An arginine on a strand of the acyl-coenzyme A thioesterase PaaI, from Pseudomonadota, faced four charged side chains of the starting minibinder at once, two acidic and two basic. From there the site ran across neighbouring strands to a largely nonpolar patch beside a helix.

Target sequence: MDADQIAQACAQQMFSHDNVSRTMGMEIVHMACRQSEVTMRVTAEMLNGHQTCHGGQIFSLADSAFAFACNSENESAVASACSIDFLRPAKENDVLTARAQALHQGRRVGIYIVNITNQNQELVAIFKGNSARLNQAVLPPDQRSDS

Starting binder, 93 residues: MSGFVRFFREMLRELAEAGFKEEIEELFQELKRRYRNAYFLARYIIREFRRMIENGATEEDIERLARLAERKGVSEREFRELFEEFMEKYRRR

Co-folded model of the target and the binder:
Amino acid sequence: MDADQIAQACAQQMFSHDNVSRTMGMEIVHMACRQSEVTMRVTAEMLNGHQTCHGGQIFSLADSAFAFACNSENESAVASACSIDFLRPAKENDVLTARAQALHQGRRVGIYIVNITNQNQELVAIFKGNSARLNQAVLPPDQRSDS
Amino acid sequence: MSGFVRFFREMLRELAEAGFKEEIEELFQELKRRYRNAYFLARYIIREFRRMIENGATEEDIERLARLAERKGVSEREFRELFEEFMEKYRRR
Repeated sequence: MDADQIAQACAQQMFSHDNVSRTMGMEIVHMACRQSEVTMRVTAEMLNGHQTCHGGQIFSLADSAFAFACNSENESAVASACSIDFLRPAKENDVLTARAQALHQGRRVGIYIVNITNQNQELVAIFKGNSARLNQAVLPPDQRSDS
Repeated sequence: MSGFVRFFREMLRELAEAGFKEEIEELFQELKRRYRNAYFLARYIIREFRRMIENGATEEDIERLARLAERKGVSEREFRELFEEFMEKYRRR
């Protein structure tokens, strides 16, 4: 498999067990090596008292896109630090797209940026995540469609 | 660009009228086979079509989805041919 095929396989494995992402209605649109594109439609259940999308929901979308990107090389990784800047409110029925990409990926530590835009391509938030690799594979050894 | 948007609008209307809710997945499995890295894209398009059939569609949603498919390399001509083949098969049932 090439690097982008590996990224797709890793995301398929992770997404199938990712109850948070599926329950929140997140959908992966695209995977590539160290990159991900994930969408989420803002539902009424996600709104805060100001009738805008709760920041925690936007953080969760960004965190999922980050996770798919930093695990995309079949090197299991976890978040070690994350930050987010909220730049524009999101409203009910907005379609948010999180696009993650590596700014840096060393052997153990990665740094990824995630830009979150709405359906009008307006920037809603910027997320930065630091990852740490665990010396484990994402894909099971020869038991799935990864060969 | 109105051609791909028009095609998606027509496709959505025909699928809603025909009631081919369960069969929609077969259409998009063939899309997955034809386009590299299309598994996630096909899955997303299927779910968006189902949502639009159930809840109604806006022009903004249709345009966004059609533009996404075009940006990700889906051929309008090939997909139109695939869709026509699909509809012909399931209308005979």

All structures and outcomes here were computed by a predictive model, and none was measured in a laboratory. Each design changed the best binder so far, called the parent sequence.

The first design changed arginine 47 to lysine in binder helix 3, where the arginine lay against target Glu27 and formed a salt bridge with it. Computed binding went up, and the change was kept. Lys47 made the same contacts, so they did not explain the gain.

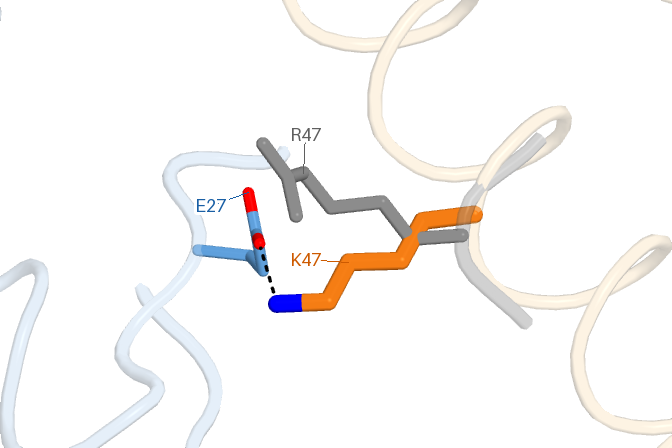
Arginine 47 to lysine beside target Glu27, with the old side chain gray, the new one orange and the target blue. Only one of the repeated predictions is pictured each time, with dashes for its possible hydrogen bonds; some don't hold up in repeat predictions, and the text doesn't count them.

Next, helix 3 took two changes, tyrosine 39 to leucine and phenylalanine 40 to isoleucine. Tyr39 had touched target Gln8 and Gln12, while Phe40 sat among target Gln8, Ala11, Gln12, Ile28, Val29 and Met31. The design ranked far worse and could not be placed reliably. Smaller aliphatic groups may have covered this patch less well than two rings.

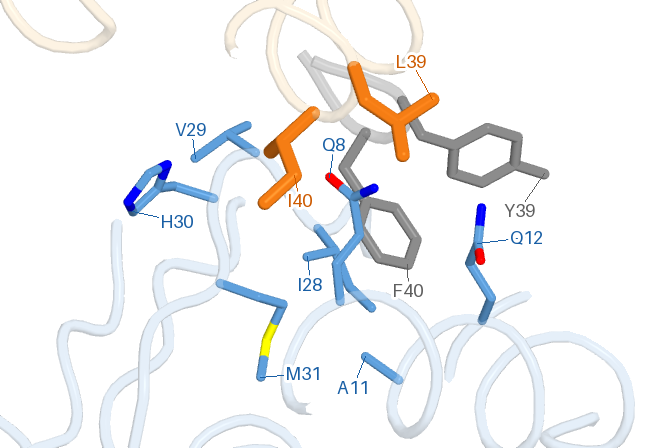
Tyrosine 39 to leucine and phenylalanine 40 to isoleucine, overlaid on the parent pose near target Gln8, Gln12 and Ile28.

Changing glutamate 48 to phenylalanine replaced a helix 3 residue that formed a salt bridge with target Arg41. The predicted effect was strongly negative. No dependable pose emerged, plausibly because a bulky neutral ring could not replace the charge pairing.

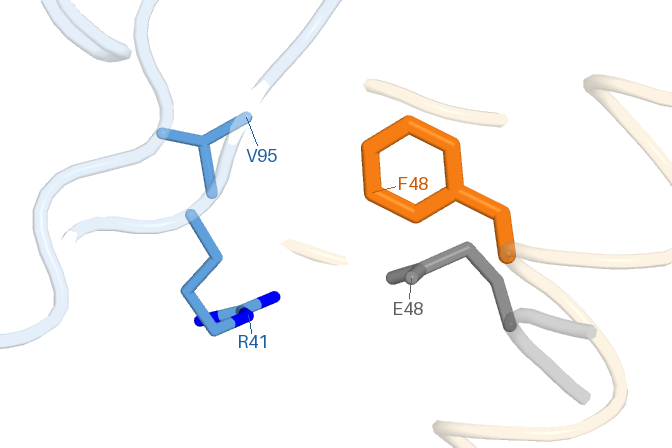
Glutamate 48 to phenylalanine, overlaid on the parent pose near target Arg41 and Val95.

Another design combined arginine 36 to glycine, in a loop, with arginine 51 to tryptophan, in helix 3. Arg36 had touched target Gln5 and made a backbone hydrogen bond to Gln8, while Arg51 sat near the like charge of target Arg41. This was a far better predicted binder and became the parent sequence.

Gly36 only grazed the target, and Trp51 rested on target Arg41 and Asn93. Binder Lys32 gained a backbone hydrogen bond to target Gln12, and binder Lys47 bonded to the backbone of target Gly25. Trading repulsion for an aromatic face probably helped, as might a more flexible loop, but neither change was tested alone.

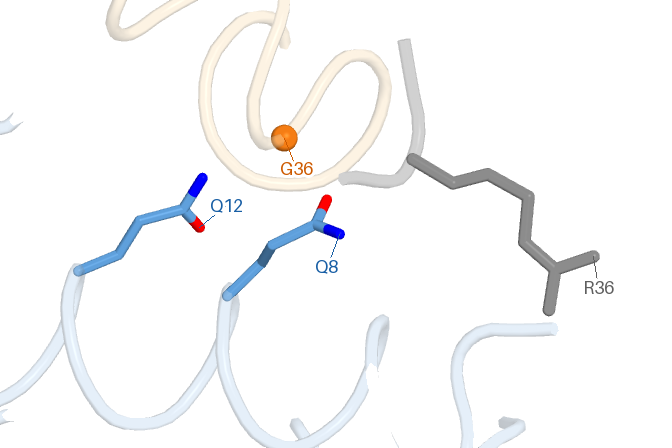
Arginine 36 to glycine near target Gln8 and Gln12, with the old binder overlaid on the new pose.

Tryptophan 51 to tyrosine then altered the ring on target Arg41 and Asn93, together with arginine 77 to glutamate in helix 5, which had no lasting target contact. Computed binding went down sharply. Tyr51 still met Arg41 and hydrogen-bonded to Asn93, but binder Lys32, Lys47 and Arg64 each lost a contact, perhaps outweighing those gained by binder Lys72.

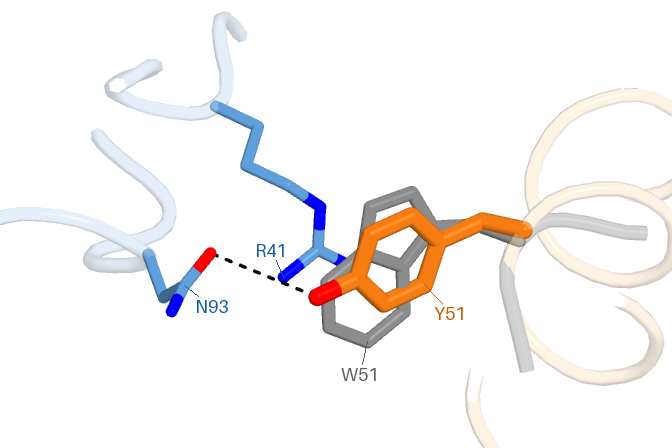
Tryptophan 51 to tyrosine beside target Arg41 and Asn93.

The same change, tryptophan 51 to tyrosine, was also paired with leucine 27 to alanine, a helix 2 position off the interface. The design ranked worse. Tyr51 behaved as before, and although some contacts appeared elsewhere, binder Lys32 and Lys47 lost their hydrogen bonds, a possible cause.

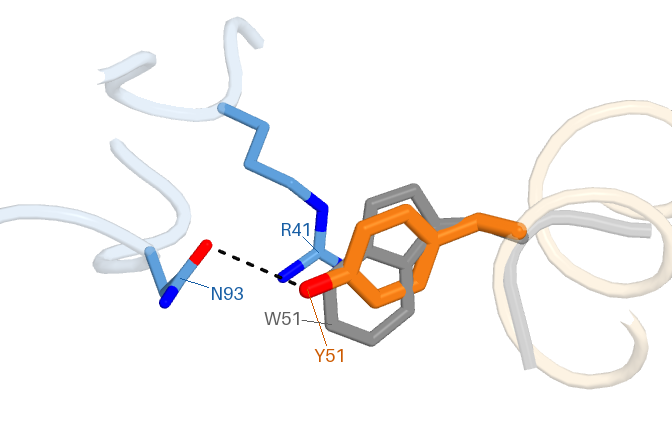
Tryptophan 51 to tyrosine, with target Arg41 and Asn93 drawn.

The next design joined lysine 32 to phenylalanine, glycine 36 to arginine and phenylalanine 40 to leucine. Lys32, in helix 2, had bonded to target Gln12, Gly36 had skimmed the same target helix, and Phe40 had covered the nonpolar patch. The result was far inferior by the score. Without a trustworthy pose, the causes could not be separated.

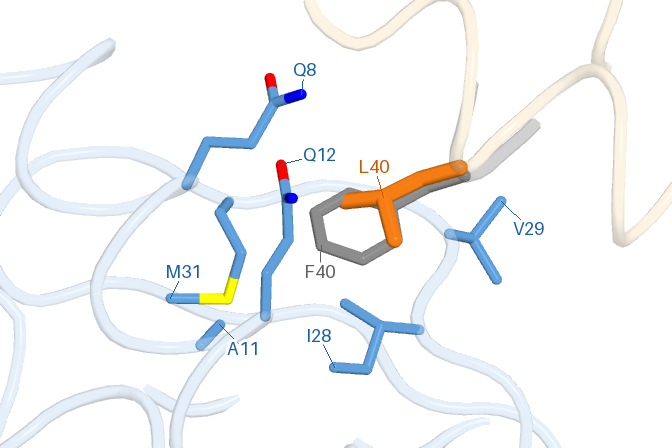
Phenylalanine 40 to leucine among target Ala11, Gln12, Ile28 and Met31.

Asparagine 37 to tyrosine, phenylalanine 40 to methionine and glutamate 48 to glycine all fell in helix 3. Asn37 had hydrogen-bonded to target Gln8, His30 and Met31, beside the patch under Phe40, and Glu48 had paired with target Arg41. Computed binding fell steeply, and the placement was uncertain. Disturbing hydrogen bonds, packing and a salt bridge together was probably too much.

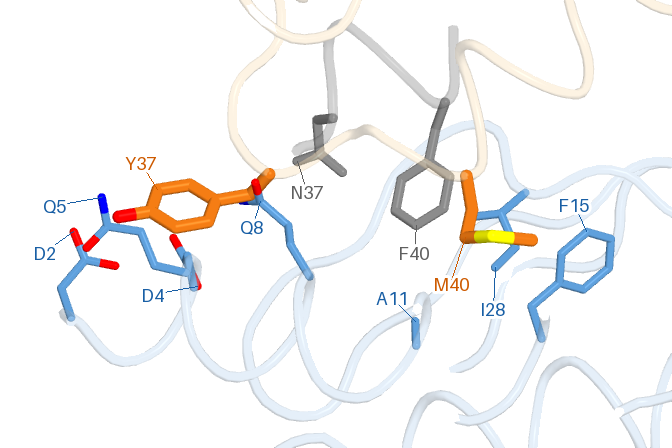
Asparagine 37 to tyrosine and phenylalanine 40 to methionine, overlaid on the parent pose near target Gln8, Ala11 and Phe15.

Phenylalanine 40 to isoleucine, on the nonpolar patch, was then combined with aspartate 61 to threonine and arginine 71 to lysine in helix 4. Asp61 had brushed target Arg41, and Arg71 had paired with target Glu37 near Arg99. This was a much poorer predicted binder with no settled pose, perhaps reflecting losses in both packing and charge attraction.

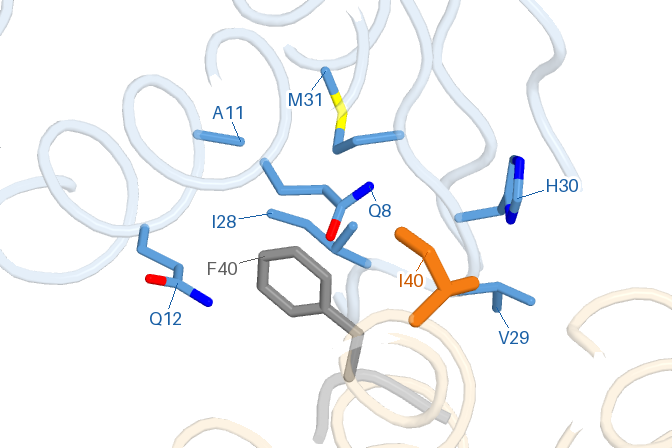
Phenylalanine 40 to isoleucine, overlaid on the parent pose near target Ala11, Ile28 and Met31.

Another design paired phenylalanine 40 to isoleucine with arginine 33 to serine, at a helix 2 residue only lightly touching target Gln12 and Gln143. It ranked far worse and lacked a reliable pose. Since Arg33 made so little contact, suspicion fell on the missing ring.

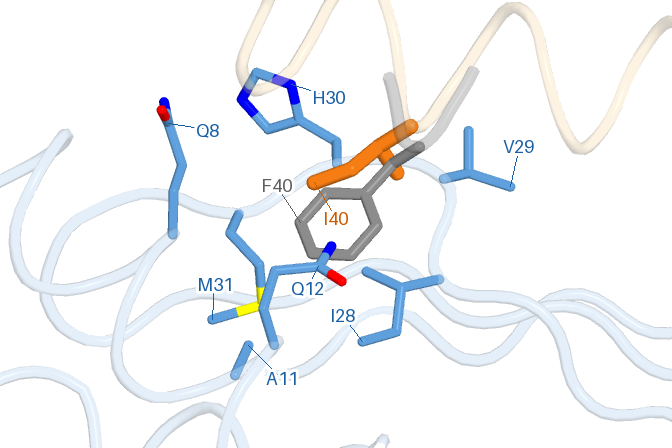
Phenylalanine 40 to isoleucine among target Gln12, Ile28 and Met31.

Phenylalanine 40 to leucine was then made alone, replacing the ring that touched target Ala11, Gln12, Ile28 and Met31. The predicted effect was negative. Leu40 reached all of these but Ala11, and binder Asn37 lost its backbone hydrogen bond to target Gln8. Leucine apparently had suitable chemistry but too little reach.

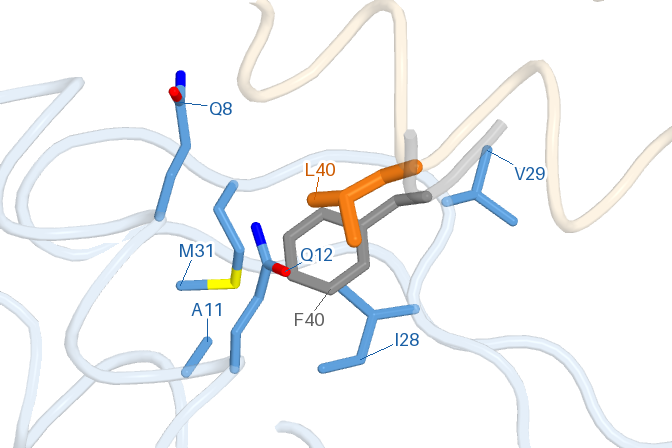
Phenylalanine 40 to leucine beside target Gln8, Ala11, Ile28 and Met31.

Asparagine 37 to methionine and phenylalanine 40 to threonine altered two residues contacting target Met31, while leucine 68 to arginine altered a helix 4 residue resting on target Val29. Computed binding dropped a long way, leaving no credible pose. Removing a hydrogen-bonding amide while putting polar groups on nonpolar surface likely mismatched the site.

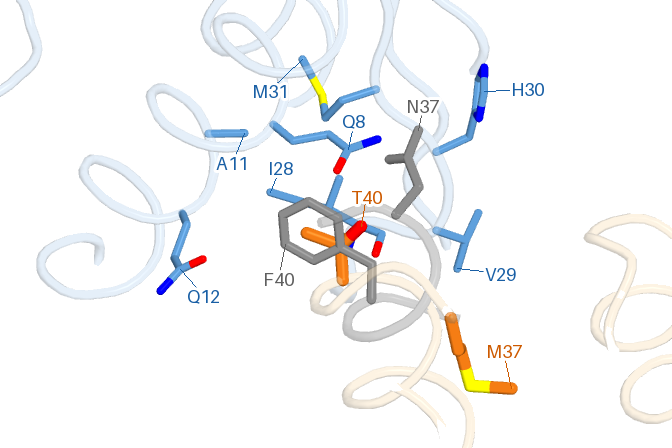
Asparagine 37 to methionine and phenylalanine 40 to threonine near target Gln8, His30 and Met31.

Then came phenylalanine 40 to methionine, tryptophan 51 to phenylalanine and arginine 64 to tyrosine. Phe40 had occupied the nonpolar patch, Trp51 had lain on target Arg41, and Arg64, in helix 4, had touched target Val95 and Gln119. By the score the design was greatly inferior. Its pose was too uncertain to explain why, though flexible methionine may have been a poor substitute for a rigid ring.

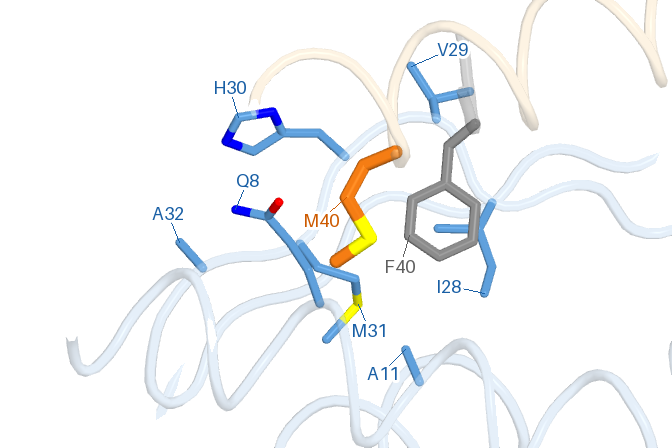
Phenylalanine 40 to methionine, overlaid on the parent pose near target Ala11, Ile28 and Met31.

Phenylalanine 7 to leucine, in helix 1, was combined with leucine 27 to alanine and tryptophan 51 to tyrosine. Of the old residues, only Trp51 had steadily touched the target, at Arg41 and Asn93. The design ranked better and became the parent sequence.

Tyr51 lay on target Arg41 and hydrogen-bonded to Asn93, while binder Lys32 and Arg64 each lost some packing. The other two changes had ranked worse without Leu7, so it made the difference in this background. The contacts did not explain this, but the binder's own helices may have packed differently.

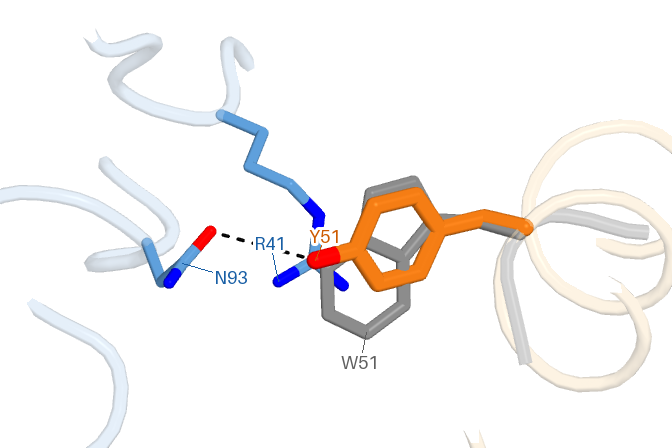
Tryptophan 51 to tyrosine next to target Arg41 and Asn93.

Leucine 41 to isoleucine changed a helix 3 residue that scarcely reached target Ile28 and Val29. The predicted effect was large and negative. Ile41 pressed on Val29, and binder Phe40 and Lys72 added contacts, but binder Lys47, Asp61 and Arg64 lost theirs with target Gly25, Arg41 and Val95, respectively. Branching nearer the backbone may have altered how the helix sat.

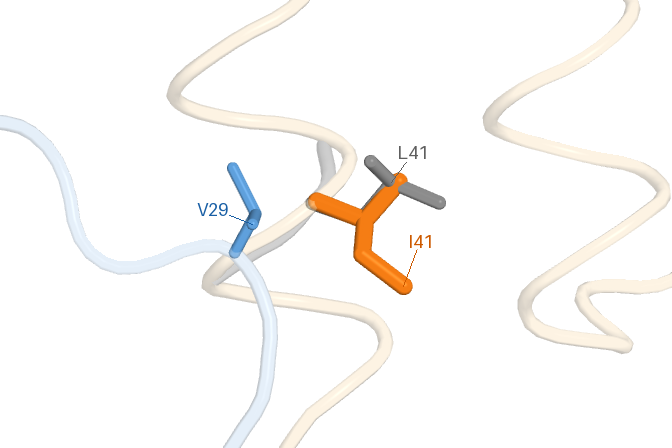
Leucine 41 to isoleucine beside target Val29.

Asparagine 37 to glutamine lengthened the residue bonded to target Gln8, His30 and Met31 by one carbon. This was a far poorer predicted binder. Gln37 bonded to target His30 and the backbone of Val29, the pose shifted, and binder Lys32, Phe40 and Lys47 each lost a contact. The longer amide apparently could not fit the same network.

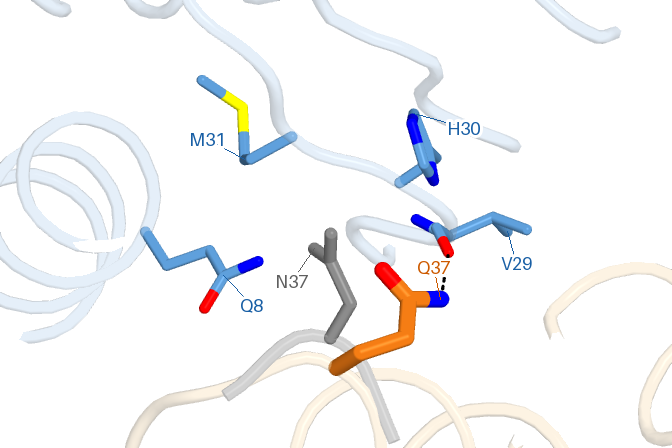
Asparagine 37 to glutamine near target Gln8, Val29, His30 and Met31.

The best design carried Leu7, Ala27, Gly36, Lys47 and Tyr51. It ranked far better than the start, with a confidently predicted interface.

Final sequence: MSGFVRLFREMLRELAEAGFKEEIEEAFQELKRRYGNAYFLARYIIKEFRYMIENGATEEDIERLARLAERKGVSEREFRELFEEFMEKYRRR

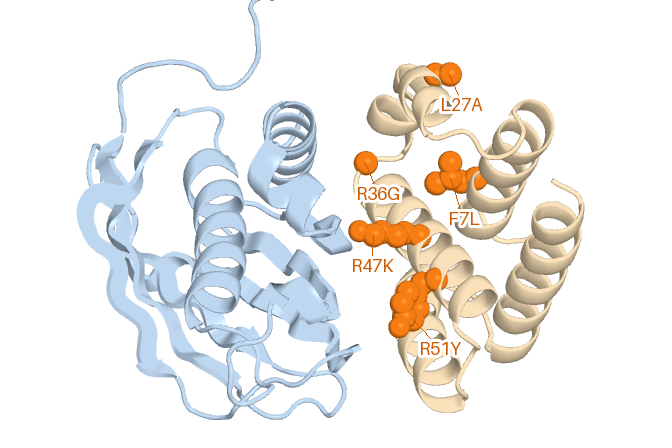
The final complex, with the target pale blue, the binder pale orange and side chains differing from the start as orange spheres.

The predictions favored an interface carried by binder helix 3: phenylalanine at 40 over target Ala11, Ile28 and Met31, a short amide at 37 for target His30 and the Met31 backbone, and leucine at 41. Around target Arg41 they favored an acid at 48, accompanied by binder Asp61, and probably an aromatic ring at 51 in place of a positive charge. Lysine was preferred to arginine at 47, facing target Glu27. Binder Arg43, Tyr44, Arg64 and Arg71 added contacts that were never tested singly.

The changes to avoid, by these predictions, were removing the ring at 40 or the charge at 48, lengthening residue 37, and branching residue 41 near the backbone.